# A nanobody interface with the sporulation protein YqfC

A surface that mixes acidic side chains with hydrophobic ones poses a chemical problem: a partner must cover the nonpolar groups without stranding charges away from water. The sporulation protein YqfC from Bacillota presented such a surface to a nanobody of 113 residues. All structures and binding outcomes here were predictions drawn from modeled interfaces, and none was measured.

Target sequence, possibly one domain of the protein: MSDRFLENYHGKHVLIEMEGNIKIKGYVEDYNFGEDFDEEYDSICIRVDEIEAISDTEMKNIGEVICIYENEIISIYEI

Starting nanobody: DVQLQASGGGSVQAGGSLRLSCVASQNLDIFSSLGWYRQVPGSQRERVALIYRKMKIYAGSVEGRFTISRDNAKNSIYLQMNNLKPEDSAVYYCRAENGGIYWGQGTQVTVSS

The two are predicted to dock like this:
């Protein structure tokens, strides 16, 4: 059962750290409660301002909106 | 020896919906990247939606209207396209990557105003 932790970031600018030294800065424009979609994890969708991905050059220019599941987030904080 | 078969294209009026499907000949977990691209004549293929490192990535022009998903049991990825606009008209291609790049056959989407 989700505690809805990610919902607290909806409408905020964040910095997210993920595995592989990937850091994403952006605005959280959507929060998805995973149970509404028959998914195990909640997710957020970020309109990207900046991506730092030293070891993954494909990731640096991957797209404008990135949706990330809670279990893939190492850290998230408001900036 | 990866094969991708795309389907689900068609003609709809603006505001309508379509769901594209792409079936892979291999388990989806072997791919680092799975997604949908589209192309209009005279232009390069553009990325529409992608699953990469278990993230879903969208072009800004389709976010909120299009949803990519996968079903590992069926070796399939999907693109749910809602609130379609004439500018979404294009040939849509599914794409997978693991060390090589694999493309499905195109499926035409036509949105009339």
């Amino acid at each position: 059962m989700s505690d809805r932790f990610l919902e607290n970031y909806h409408g905020k600018h964040v910095l997210i750290e993920m595995e592989g030294n990937i850091k994403i800065k952006g605005y959280v424009e959507d929060y998805n409660f995973g149970e509404d979609f028959d998914e195990e994890y909640d997710s957020i969708c970020i309109r990207v301002d900046e991506i730092e991905a030293i070891s993954d050059t494909e990731m640096k220019n991957i797209g404008e909106v990135i949706c990330i599941y809670e279990n893939e987030i190492i850290s998230i904080y408001e900036i | 020896d990866v094969q991708l078969q795309a389907s689900g294209g068609g003609s709809v009026q603006a505001g309508g919906s379509l769901r594209l499907s792409c079936v892979a000949s291999q388990n989806l977990d072997i791919f680092s990247s799975l997604g949908w691209y589209r192309q209009v004549p005279g232009s390069q293929r553009e990325r529409v939606a992608l699953i990469y490192r278990k993230m879903k990535i969208y072009a800004g022009s389709v976010e909120g209207r299009f949803t990519i998903s996968r079903d590992n049991a069926k070796n399939s990825i999907y693109l749910q396209m809602n609130n379609l606009k004439p500018e979404d008209s294009a040939v849509y291609y599914c794409r997978a990557e693991n060390g090589g790049i694999y493309w499905g056959q195109g499926t035409q989407v036509t949105v009339s105003s």

Residues were numbered sequentially along each chain, without an antibody numbering scheme. In the starting model, the nanobody's CDR2 lay along a target strand, with backbone hydrogen bonds from binder Lys56 to target Cys67 and from binder Tyr58 to target Val65. Each candidate was built from and compared with the incumbent, the best design up to that point.

## CDR2 along the target strand

I57V likely made the nanobody a looser binder than the starting design. Binder Ile57 had rested against target Ile66, whereas the valine candidate could not be placed reliably. Valine is one methylene shorter, so lost hydrophobic reach was a possible cause.

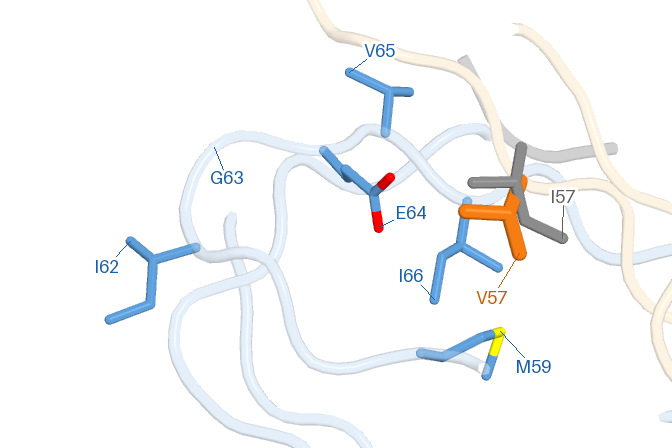
The I57V site near target Ile62, Val65 and Ile66, with the old side chain gray, the new one orange and target residues blue, as in all close-ups. These views use one predicted model apiece and draw its polar contacts as dashes; the discussion ignores those that don't recur across predictions.

The binder with Y52N/K56I was predicted to underperform the incumbent by a wide margin. Binder Tyr52 had lain against target Met59, and Lys56 had paired with the Cys67 backbone. No dependable binding mode emerged, and the effect of losing the ring could not be separated from that of adding a branched side chain.

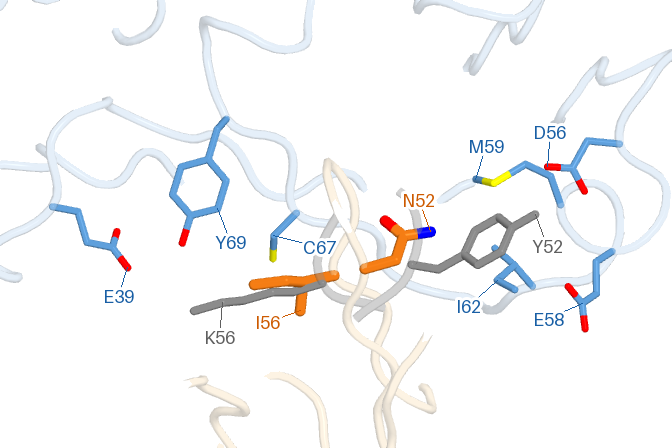
Y52N/K56I laid onto the earlier design's pose, with target Glu58, Met59, Cys67 and Tyr69.

For K56M, the predicted binding verdict was favorable. Methionine kept the backbone hydrogen bond to target Cys67 and added side-chain packing against Cys67 and Tyr69. It is flexible and unbranched like lysine but uncharged, which probably let it settle onto these residues at a lower cost in desolvation. Binder Arg47 also gained a salt bridge to target Glu58. This candidate became the incumbent.

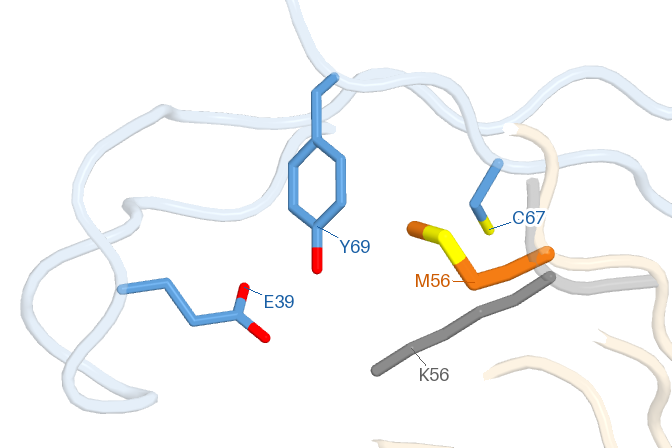
K56M beside target Glu39, Cys67 and Tyr69.

Y58L likely made the nanobody a much tighter binder. Tyrosine had bonded through its backbone to target Val65 and packed against Cys67, while leucine only grazed Cys67, so local contacts did not explain the gain. The whole binder shifted, however. Its Arg47 gave up target Glu58 and Glu64 for the backbone of Asn61, its Tyr52 formed a hydrogen bond to Glu58, and its framework Arg19 formed a salt bridge with Glu39. The smaller side chain may have permitted a better overall seating. The new incumbent carried K56M/Y58L.

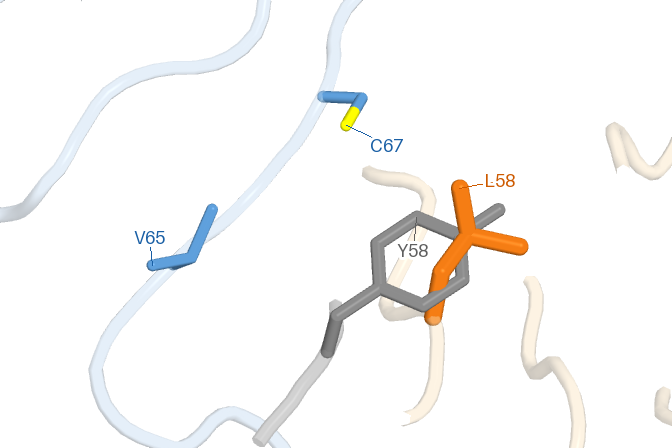
Y58L beside target Val65 and Cys67.

The binder with I57L was predicted roughly to match the incumbent. In the shifted pose, binder Ile57 rested on target Ile62. Leucine kept that contact and reached Ile66, and binder Glu63 came against target Cys45. These additions brought no clear benefit, and isoleucine was retained.

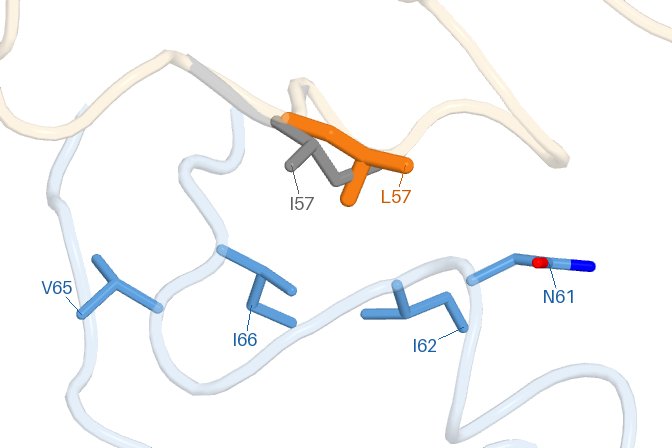
I57L with target Asn61, Ile62, Val65 and Ile66.

## Binder position 53 and its neighbors

For R53V, the modeled verdict on binding was strongly unfavorable. Binder Arg53 had packed against target Ile22 and Ile54, donated a hydrogen bond to the Ala53 backbone and formed a salt bridge with Glu58. Valine kept only the Ile22 contact. The binder also slid, losing the polar contacts gained with Y58L as its Arg47 returned to target Glu58 and Glu64. Arginine seemed to suit this mixed patch because it carries a charged tip on a long, nonpolar stem.

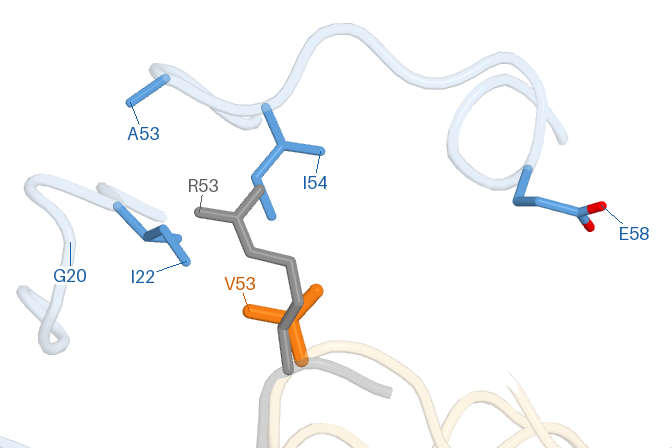
R53V with target Ile22, Ala53, Ile54 and Glu58.

R53L/M56K likely produced a far looser binder. It removed the arginine's salt bridge and restored lysine where methionine now covered target Cys67, Ile68 and Tyr69. The model found no trustworthy placement, and either substitution could have contributed.

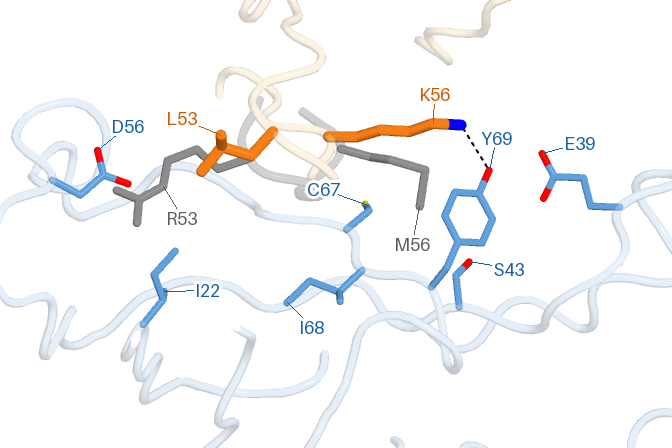
R53L/M56K with target Ile22, Cys67, Ile68 and Tyr69.

The binder with R53Y was expected to underperform the incumbent. Tyrosine preserved the packing on target Ile22 and Ile54 and formed a hydrogen bond to Glu58, but it lost the salt bridge and the bond to Ala53. The penalty was smaller than with valine, suggesting that reach and a polar tip replaced part of what arginine supplied.

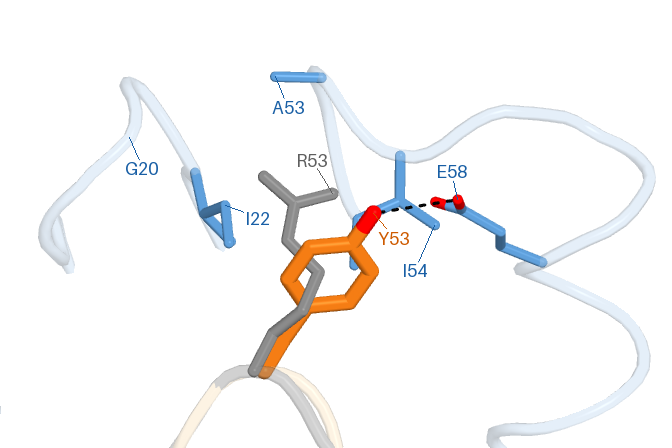
R53Y with target Ile22, Ala53, Ile54 and Glu58.

## Side chains across CDR2

For L50G/M56L, the predicted verdict was strongly unfavorable. Binder Leu50 had only brushed target Asn61, and glycine made no persistent contact. Leu56 kept the backbone bond to Cys67 but lost methionine's packing on Cys67, Ile68 and Tyr69. The pose moved, and new backbone bonds to target Val65 and Gly63 did not compensate as the polar contacts gained with Y58L disappeared. Glycine may also have loosened the binder's own strand, so neither substitution could be singled out.

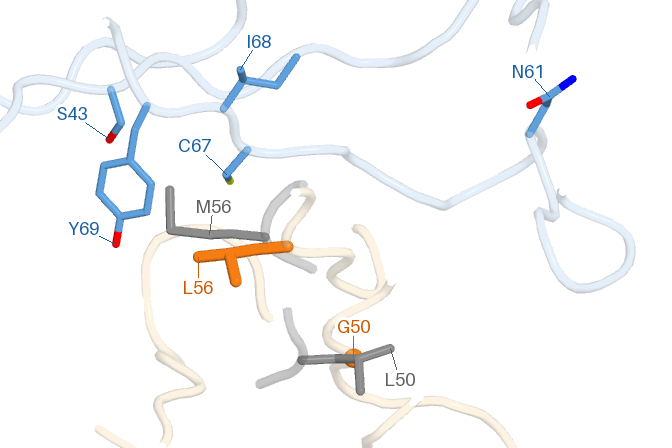
L50G/M56L with target Asn61, Cys67, Ile68 and Tyr69.

I57S likely made the nanobody a looser binder. Serine still touched target Ile62 and added a hydrogen bond to its backbone, while binder Met55 gained contact with target Ile54. Binder Lys54, however, lost its salt bridge to target Glu19. Together with the valine and leucine results, this suggested that position 57 benefited from a larger nonpolar side chain.

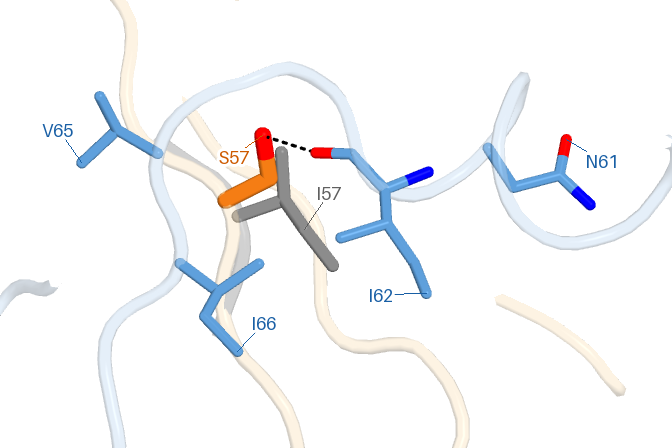
I57S with target Asn61, Ile62, Val65 and Ile66.

The binder with Y52G/R53Q was predicted to fall far short of the incumbent. Binder Tyr52 had packed against target Glu58 and Ile62, and both it and Arg53 had made polar bonds to Glu58. The candidate had no reliable pose, plausibly because it gave up the ring and the charge together.

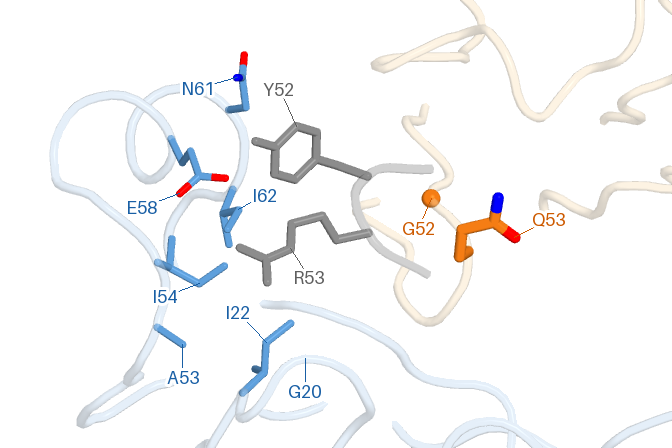
Y52G/R53Q laid onto the earlier design's pose, with target Ile22, Ile54, Glu58 and Ile62.

For K54T/L58P, the computed binding verdict was strongly unfavorable. Binder Lys54 had formed salt bridges with target Glu19 and Glu72, which threonine cannot do. Leu58 made little contact, but proline restricts the backbone and lacks an amide hydrogen, so it may have distorted the strand. With no credible complex to inspect, the two effects remained unresolved.

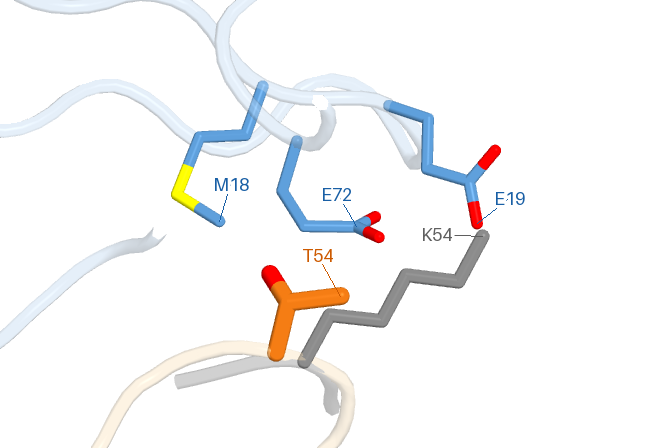
The K54T substitution with target Met18, Glu19 and Glu72.

## Binder position 56 and target residues 67 to 69

M56W likely made the nanobody a much looser binder. Tryptophan kept methionine's contacts with target Cys67, Ile68 and Tyr69, including the backbone bond, and added Ser43. Yet the pose shifted, trading the polar contacts gained with Y58L for others around target Glu64 and Ile66. The rigid indole was probably too bulky for the incumbent's seating, so richer local packing came at the expense of the wider interface.

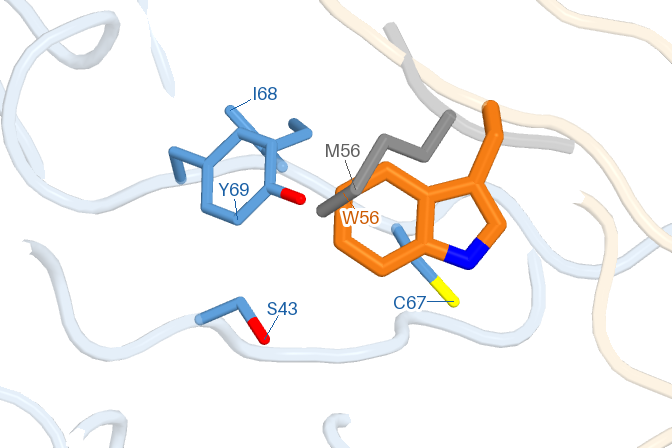
M56W with target Ser43, Cys67, Ile68 and Tyr69.

The binder with M56I was also predicted to underperform severely. Where methionine had covered target Cys67, Ile68 and Tyr69, isoleucine yielded no dependable pose. The two are similar in size and both nonpolar, which pointed to methionine's unbranched, flexible shape as the useful property.

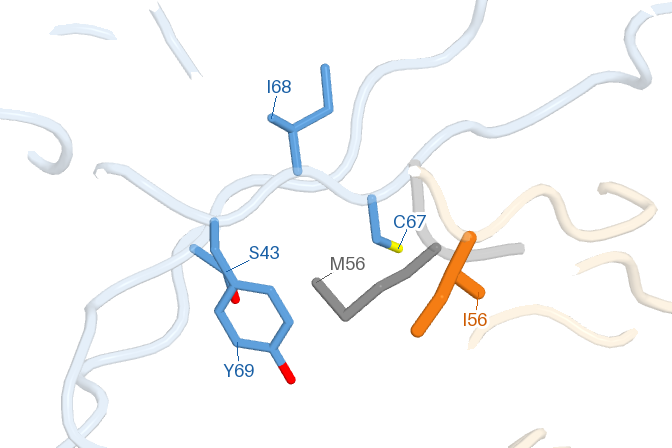
M56I with target Ser43, Cys67, Ile68 and Tyr69.

## The target surface around Glu58 and Ile62

For Y52D, the predicted verdict was strongly unfavorable. Binder Tyr52 had packed on target Glu58 and Ile62 and bonded to the Glu58 side chain, but the aspartate candidate could not be positioned with confidence. It probably suffered both from losing the ring and from bringing a negative charge near a glutamate.

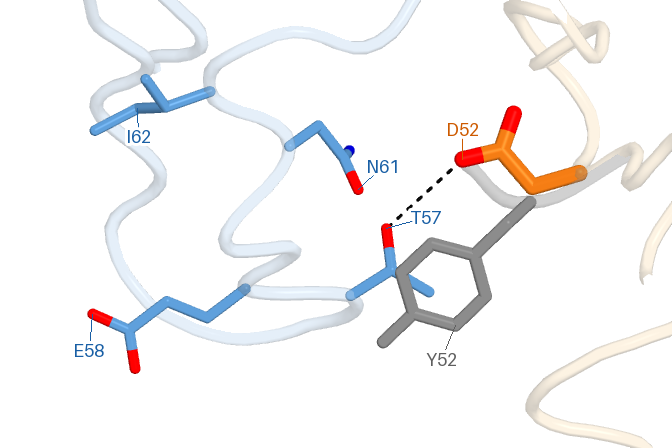
Y52D with target Thr57, Glu58, Asn61 and Ile62.

Y52F/I57M likely made the nanobody a tighter binder. Phenylalanine gave up the hydrogen bond to target Glu58 but packed against Glu58, Asn61 and Ile62. Met57 exchanged isoleucine's contact with Ile62 for glancing contacts with Asn61, Gly63, Val65 and Ile66, and binder Met55 gained packing on target Ile51. Neither substitution was tested alone, although the tyrosine hydroxyl was evidently dispensable in this combination. Both were carried forward.

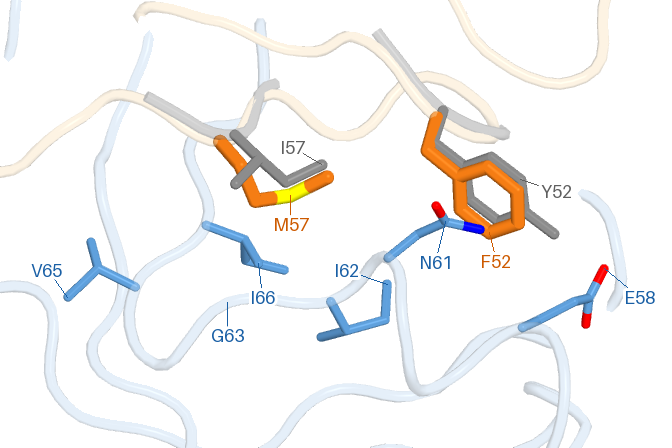
Y52F/I57M with target Glu58, Asn61, Ile62, Val65 and Ile66.

## The assembled interface

The best design overall carried Y52F/K56M/I57M/Y58L. It was predicted to bind far better than the starting nanobody, and its interface was modeled with confidence.

Final nanobody: DVQLQASGGGSVQAGGSLRLSCVASQNLDIFSSLGWYRQVPGSQRERVALIFRKMMMLAGSVEGRFTISRDNAKNSIYLQMNNLKPEDSAVYYCRAENGGIYWGQGTQVTVSS

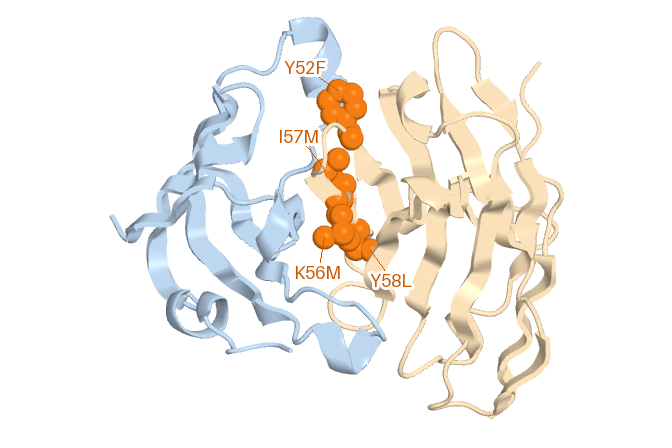
The whole final complex, with the target pale blue, the binder pale orange and side chains that differ from the start as orange spheres.

The predictions favored a CDR2 anchored to the backbone of target Cys67, with flexible methionine at binder position 56 covering Cys67, Ile68 and Tyr69. They favored an aromatic ring at 52 beside target Ile62, and arginine at 53 to span Ile22, Ile54 and Glu58. Position 57 did best with a sizeable nonpolar side chain, and 58 preferred leucine to tyrosine despite making little contact.

Other binder residues supported the modeled interface without being tested individually. Lys54 paired with target Glu72, and Met55 packed among Met18, Ile51, Ile62 and Ile66. Framework Arg19, Thr67, Ile68, Ser69, Gln80 and Asn82 engaged the patch around target Phe37, Glu39 and Tyr69, while binder Glu63 remained close to the like charges of Glu29 and Asp30.

The predictions argued against a negative charge at 52, loss of the long cationic side chain at 53, branched, bulky or charged residues at 56, and small residues at 57. Above all, they favored side chains that preserved the seating of the whole nanobody over those that merely added local contacts.